A tyrosine on a surface loop is the landmark of this site on a DUF1798 family protein from Bacillales. Near it lie a pair of phenylalanines and a polar stretch with an arginine. Our binder is a 92-residue miniprotein.

Target sequence: MTLYQQTTALLEVCEGCLTRFFTMREQAAVPDFFTDVKPFADEWQPQVNDWAQAATAWLADHPQKYMHAVQIESAKEGLNQVIVQSFYKETSKKRFTDTVFAARYTLNSLQKLLEVQ

Starting binder: QKYADGENGKYYVGAYADDDEDKDVIDDLLVIAFRMLERREKPDPKLVKRAAELAGIEESDVVAAIEEEHEGKRYLLALTKDGKLRIFRLNQ

Predicted starting complex, target first:
Amino acid sequence: MTLYQQTTALLEVCEGCLTRFFTMREQAAVPDFFTDVKPFADEWQPQVNDWAQAATAWLADHPQKYMHAVQIESAKEGLNQVIVQSFYKETSKKRFTDTVFAARYTLNSLQKLLEVQ
Amino acid sequence: QKYADGENGKYYVGAYADDDEDKDVIDDLLVIAFRMLERREKPDPKLVKRAAELAGIEESDVVAAIEEEHEGKRYLLALTKDGKLRIFRLNQ
Repeated sequence: MTLYQQTTALLEVCEGCLTRFFTMREQAAVPDFFTDVKPFADEWQPQVNDWAQAATAWLADHPQKYMHAVQIESAKEGLNQVIVQSFYKETSKKRFTDTVFAARYTLNSLQKLLEVQ
Repeated sequence: QKYADGENGKYYVGAYADDDEDKDVIDDLLVIAFRMLERREKPDPKLVKRAAELAGIEESDVVAAIEEEHEGKRYLLALTKDGKLRIFRLNQ
């Protein structure tokens, strides 16, 4: 997958995490670790890590004024957190949504930079 | 070791958190629990016994258990065969 495709896929994951979080809260649902949480995290956390590595390498080759490796690392950490947290209605609503929105902002910003190339 | 459970033995993941203070730290504990419980390390038998007692289940139903300190408070994190990721706040 290209970096643009990876970035776009993770934007979709962000939206899916938001939807899942509010669905779990609305339904007062409890996830099953083995059938729900682990399979999803196993699918996406490696892809988040691969994205962060590729994005950091791209920024090293294409220096930007307002985006640097530190924002990529913050988005990586936030994405890895919300992938798990989105399943649990006990997660702090404000902290969770702020984390998703910060990651989404970085992903959107990178996506736009990649489009100009 | 033993303490009054009505106030301090709360279940968070797979149950409701009744204390706003503990709710603020659940976000971080979920990430820690997930990463540590994915490991294939043999769980500490003492933690398995403690988790089984706190959850009211058999020791053989505890898949993994770890103890974690977060922001000066102690927690027992356990994965049980019913698929629940359980977090208990420990008193001294």

All structures and changes in binding here come from computation, and none from measurement. At the start, the binder's first helix lies across the site, from Asp24 by the target's Arg95 to Phe34 by the target's Phe33, with strands adding contacts alongside. Each round edits the current lead, the best design so far.

Round 1 makes Y12L in the first strand, where the tyrosine only grazes the target's Glu90. The predicted call: binding is up, and the edit stays. Leu12 packs against the target's Val30, a hydrophobic pairing that may explain the gain. Binder Asp27 adds a hydrogen bond to the target's Ser92, while binder Ile26 stops packing on the target's Glu90.

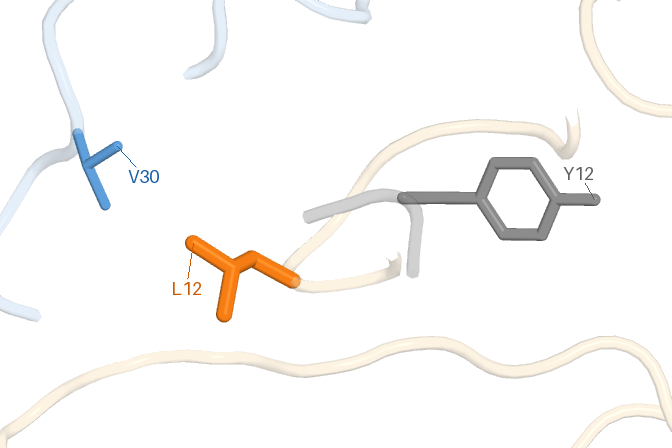
Y12L near the target's Val30, with the old binder laid onto the new pose, the old side chain gray, the new one orange and target residues blue. In every panel, a dashed line is a polar contact in that particular model; only those that persist from model to model count as bonds in the text.

Round 2 tries L30F in the first helix, where the leucine rests on the target's Tyr88. Under this variant, interaction is predicted to be strongly disfavoured. No reliable bound arrangement emerges. Both side chains are hydrophobic, so the likely trouble is shape: a rigid ring may not fit where leucine does.

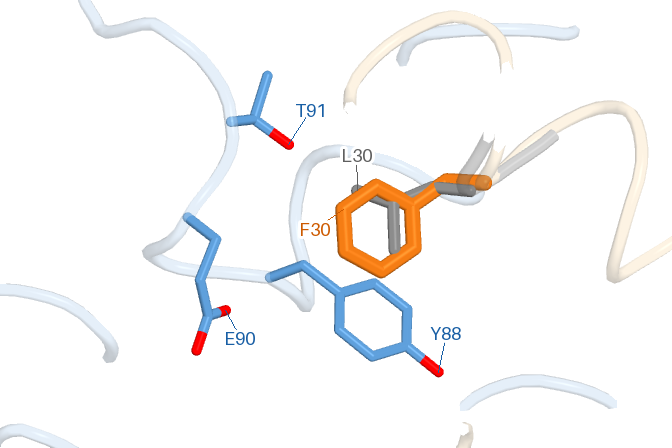
L30F with the target's Tyr88, Glu90 and Thr91.

Round 3 pairs G14K, in a loop skimming the target's Glu90, with T80F, in a strand skimming the target's Phe34. Together they leave the predicted hold looser than the current lead's. Lys14 finds no lasting partner and Phe80 remains peripheral. Binder Asp27 loses a hydrogen bond to target Ser92, and binder Leu85 leaves target Tyr88, so the added bulk may disturb the fit indirectly.

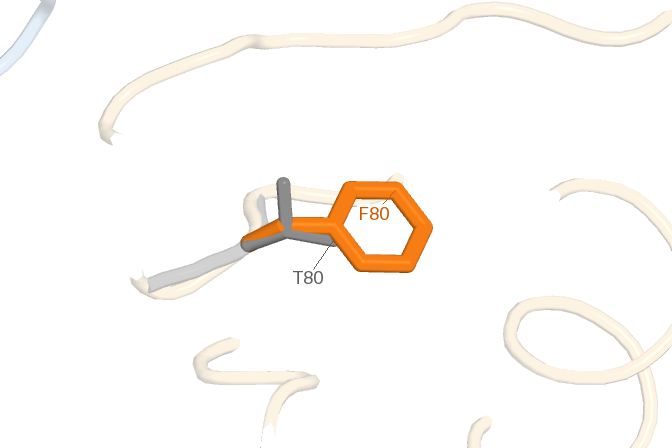
T80F, with no target residue near enough to draw.

Round 4 makes D27S in the first helix. The aspartate forms a salt bridge with the target's Arg95, hydrogen-bonds to its Gln85 and Ser92, and presses against its Thr91. The computed call: binding is up, and Ser27 is kept. Serine gives up the salt bridge but retains the backbone-mediated bonds to Gln85 and Ser92. Binder Asp24 now bonds to Ser92 and packs on Arg95. A smaller polar side chain probably relieves crowding here.

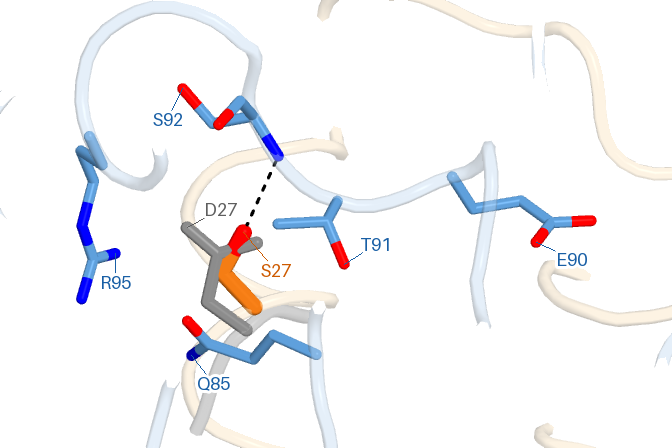
D27S among the target's Gln85, Thr91, Ser92 and Arg95.

Round 5 combines K23A and T80S. Lys23, in the first helix, leans on the target's Ser92 near its Arg25, while Thr80 just brushes the target's Phe34. Interaction is expected to be favoured, and both edits carry forward. Ala23 still packs on Ser92, and Ser80 stays marginal. Removing a positive charge beside an arginine is a plausible cause, though neither edit is tested alone.

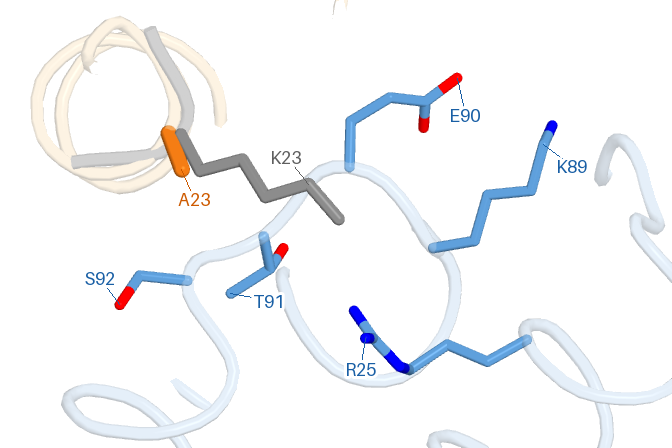
K23A with the target's Arg25, Glu90 and Ser92.

Round 6 tries S27A and F34V, both in the first helix. Ser27 bonds to the target's Gln85 and Ser92, and binder Phe34 nestles among the target's Phe33, Val37, Lys38, Ala41 and Val84. The pair leaves the modelled hold looser. Ala27 loses both bonds, Val34 no longer reaches Val37, and binder Asp24 loses its hydrogen bonds too. Some new packing appears elsewhere, apparently too little to compensate. Either edit could be responsible.

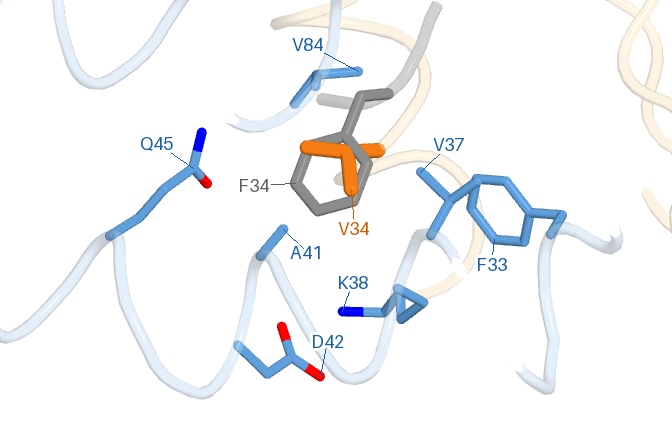
F34V beside the target's Phe33, Val37, Lys38, Ala41 and Val84.

Round 7 brings A15Q, at a loop position with no regular partner, and A23L, where alanine sits on the target's Ser92. The predicted call: binding is down. Gln15 grazes the target's Glu90, and Leu23 packs on both Glu90 and Ser92. The contacts do not explain the loss, although a greasy side chain may suit this polar loop poorly.

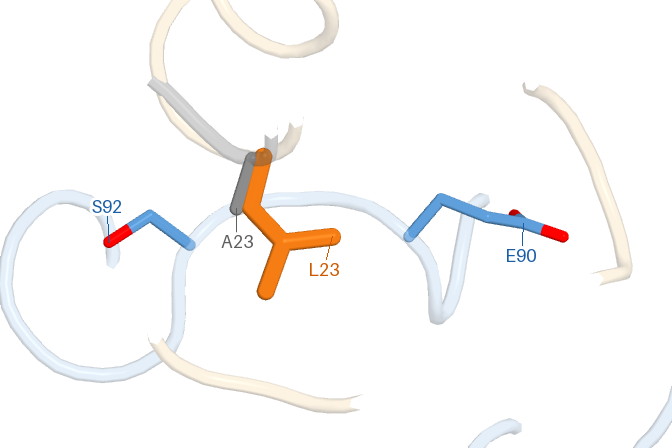
A23L with the target's Glu90 and Ser92.

Round 8 makes D28I, E38Y, D82R and G83N. Binder Asp28 forms a salt bridge with target Arg95, and binder Glu38 forms one with target Lys38 while lying near target Asp42. Binder Asp82 skims target Asp32, and binder Gly83 bonds backbone to backbone with target Phe33. Interaction is predicted to be heavily disfavoured, and the binder has no dependable placement. Lost salt bridges or crowding at the glycine could each contribute.

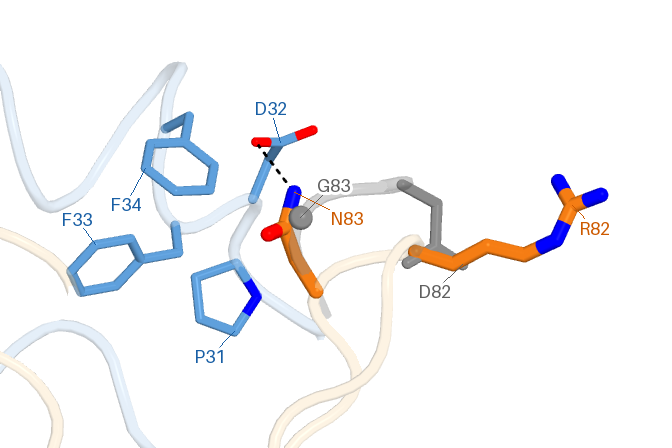
G83N and D82R near the target's Pro31, Asp32, Phe33 and Phe34.

Round 9 pairs R35Y and E38D in the first helix. Arg35 has no consistent partner, and Glu38 lies between the target's Lys38 and Asp42. These edits leave the predicted hold about as it was, so the current lead stands. Tyr35 hydrogen-bonds to the target's Gln45, and Asp38 keeps the salt bridge without the close approach to Asp42. Both look helpful, and the contacts do not tell us why nothing is gained.

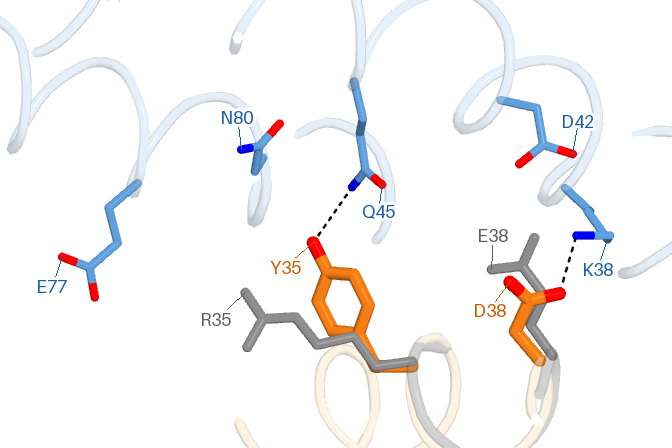
E38D and R35Y with the target's Lys38, Asp42 and Gln45.

Round 10 makes E38S, at that same glutamate between opposite charges, with K49R in the second helix, where lysine has no steady contact. The computed call: binding is up, and both are adopted. Ser38 only brushes the target's Phe33 and Lys38, and Arg49 finds no partner. Since shortening the acid in round 9 brought no gain, neutrality may be what suits this spot, but a contribution from Arg49 cannot be excluded.

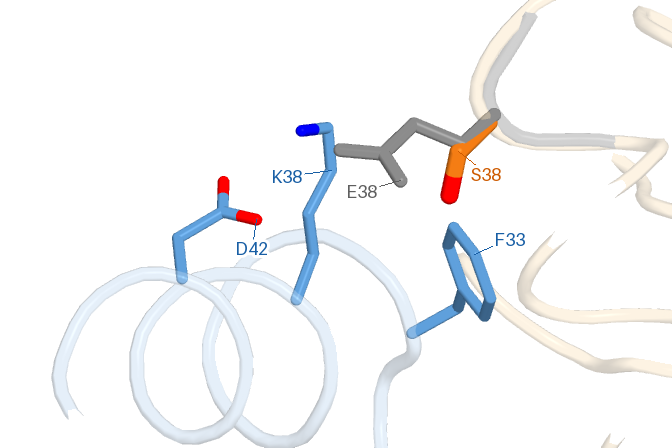
E38S with the target's Phe33, Lys38 and Asp42.

Round 11 tries A17V in a loop that lightly touches the target's Glu90. Interaction is expected to be essentially unaffected, and the edit is not retained. Val17 does pack on Glu90, but a hydrophobic contact with a charged surface residue is probably worth little.

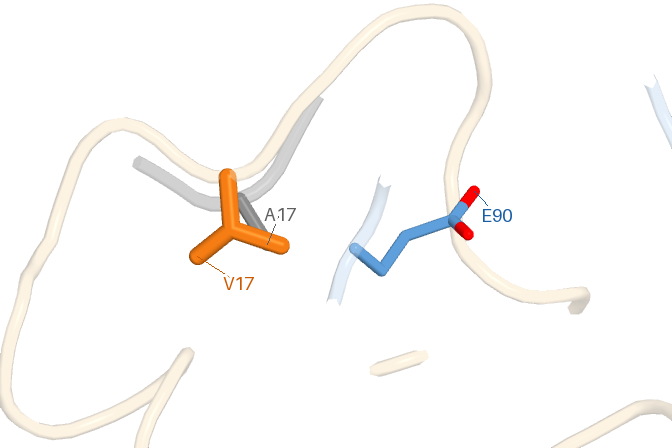
A17V beside the target's Glu90.

Round 12 combines D28G, V31A, L79K and K81Y. Binder Asp28 pairs with target Arg95, and binder Val31 packs on target Gln81 and Gln85. Binder Leu79 covers target Phe33 and Phe34, the latter also grazed by binder Lys81. The set leaves the predicted hold far looser, with no trustworthy bound structure. Possible causes include a lost salt bridge, a glycine weakening the helix, thinner packing and a charge against aromatic rings.

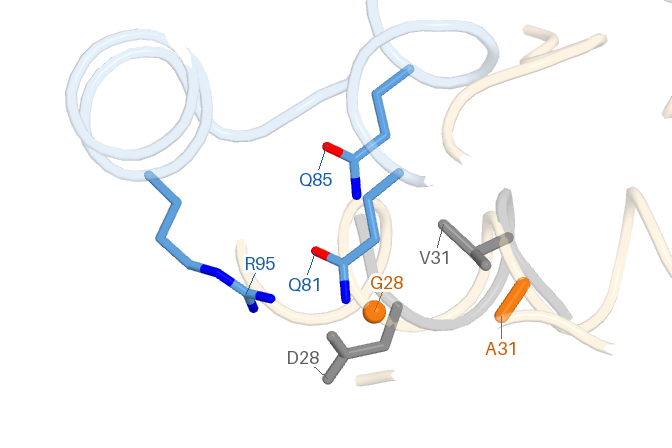
V31A and D28G, laid onto the earlier design's pose, with the target's Gln81, Gln85 and Arg95.

Round 13 makes K84R in the fourth strand, where lysine just reaches the target's Val30. The predicted call: binding is flat, so Lys84 stays. Arginine makes the same faint contact, as we might expect when one long positive side chain replaces another at the rim.

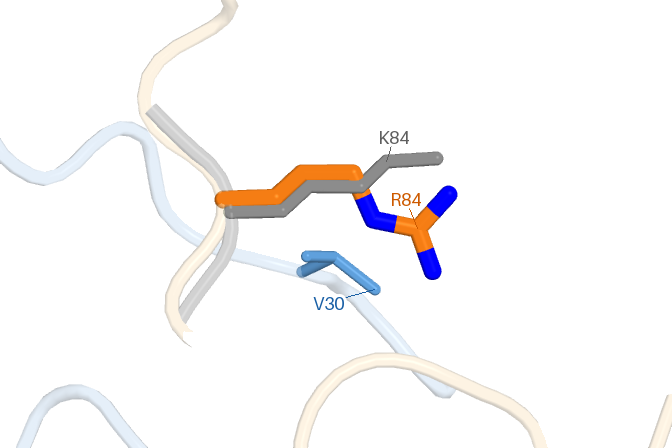
K84R near the target's Val30.

Round 14 tries L85E in the same strand, where leucine packs on the target's Tyr88. Under this variant, interaction is computed to be strongly disfavoured, and no convincing complex forms. Glutamate probably pays heavily for burying its charge against the ring, and the target's nearby Glu90 may repel it.

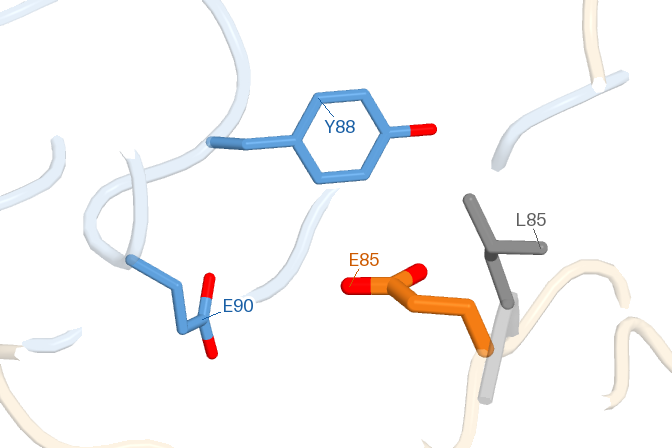
L85E with the target's Tyr88 and Glu90.

Round 15 pairs Y16R, at a loop position without a stable contact, with F34L, where the binder's ring sits in the patch around the target's Phe33 and Val84. The edits leave the modelled hold looser. Arg16 finds no partner, Leu34 misses the target's Val37 and Lys38, and binder Val31 slips off target Gln85. As in round 6, a smaller residue seems to underfill the patch, though again it has a companion edit.

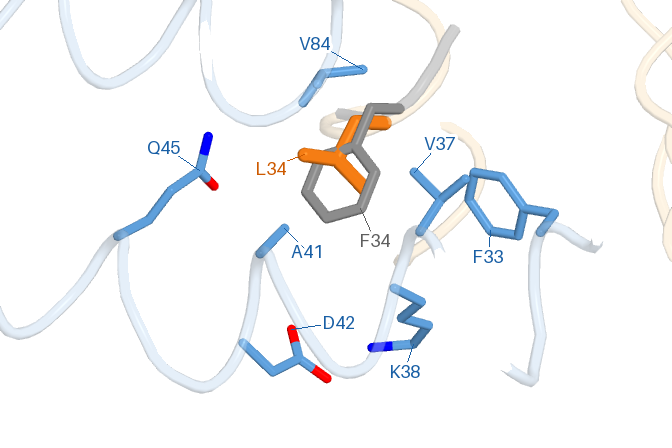
F34L beside the target's Phe33, Val37, Lys38, Ala41 and Val84.

Round 16 makes A15G and Y16K in the loop, and I26V and L37F in the first helix. Ala15 grazes the target's Glu90 and Ile26 packs on it, while Tyr16 and Leu37 have no steady partners. The predicted call: binding is up, and all four are kept. Phe37 now packs on the target's Phe33, and Val26 still meets Glu90. Gly15 and Lys16 make no lasting contact, and binder Gly14 loses a backbone bond to Glu90. The new aromatic pairing is an attractive explanation, but it is not isolated.

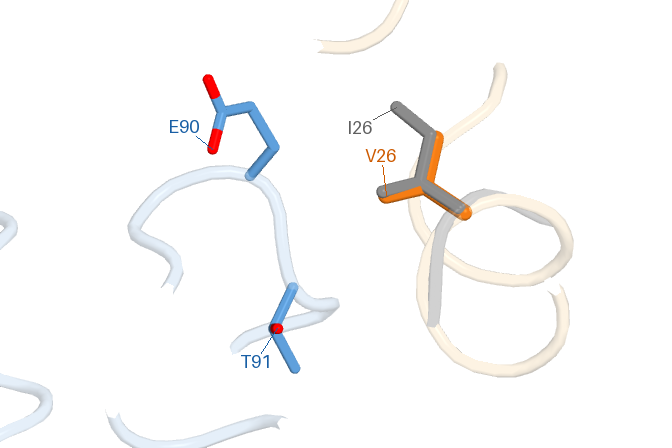
I26V with the target's Glu90 and Thr91.

This design is the best overall, with predicted binding far better than the start's and a confidently modelled interface. It carries Y12L, A15G, Y16K, K23A, I26V, D27S, L37F, E38S, K49R and T80S.

Final binder: QKYADGENGKYLVGGKADDDEDADVVSDLLVIAFRMFSRREKPDPKLVRRAAELAGIEESDVVAAIEEEHEGKRYLLALSKDGKLRIFRLNQ

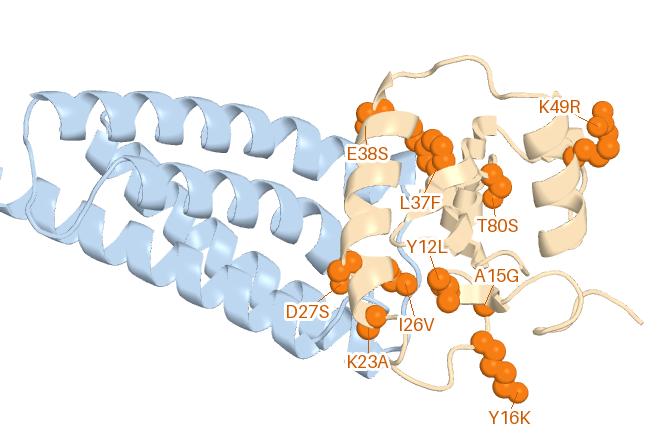
The final complex, with the target pale blue, the binder pale orange and side chains that differ from the start as orange spheres.

What, then, do the predictions favour against this target? Its Tyr88 wants leucines at binder positions 30 and 85, where single edits argue most clearly against a ring at the first and an acid at the second. Around the target's Phe33, the preferred designs have a full phenylalanine at binder position 34, supported by Phe37, Leu79 and the backbone bond from Gly83, with a leucine at position 12 toward the target's Val30.

Along the target's Gln85, Ser92 and Arg95, the predictions favour a small polar serine at binder position 27, with Asp24, Asp28 and Val31 retained and an alanine at 23. More tentatively, they favour avoiding like charges near the target's Arg25 and Asp42, and keeping binder position 38 small and neutral. Extra bulk aimed at the target's Glu90 brings no predicted benefit, even when it adds contact.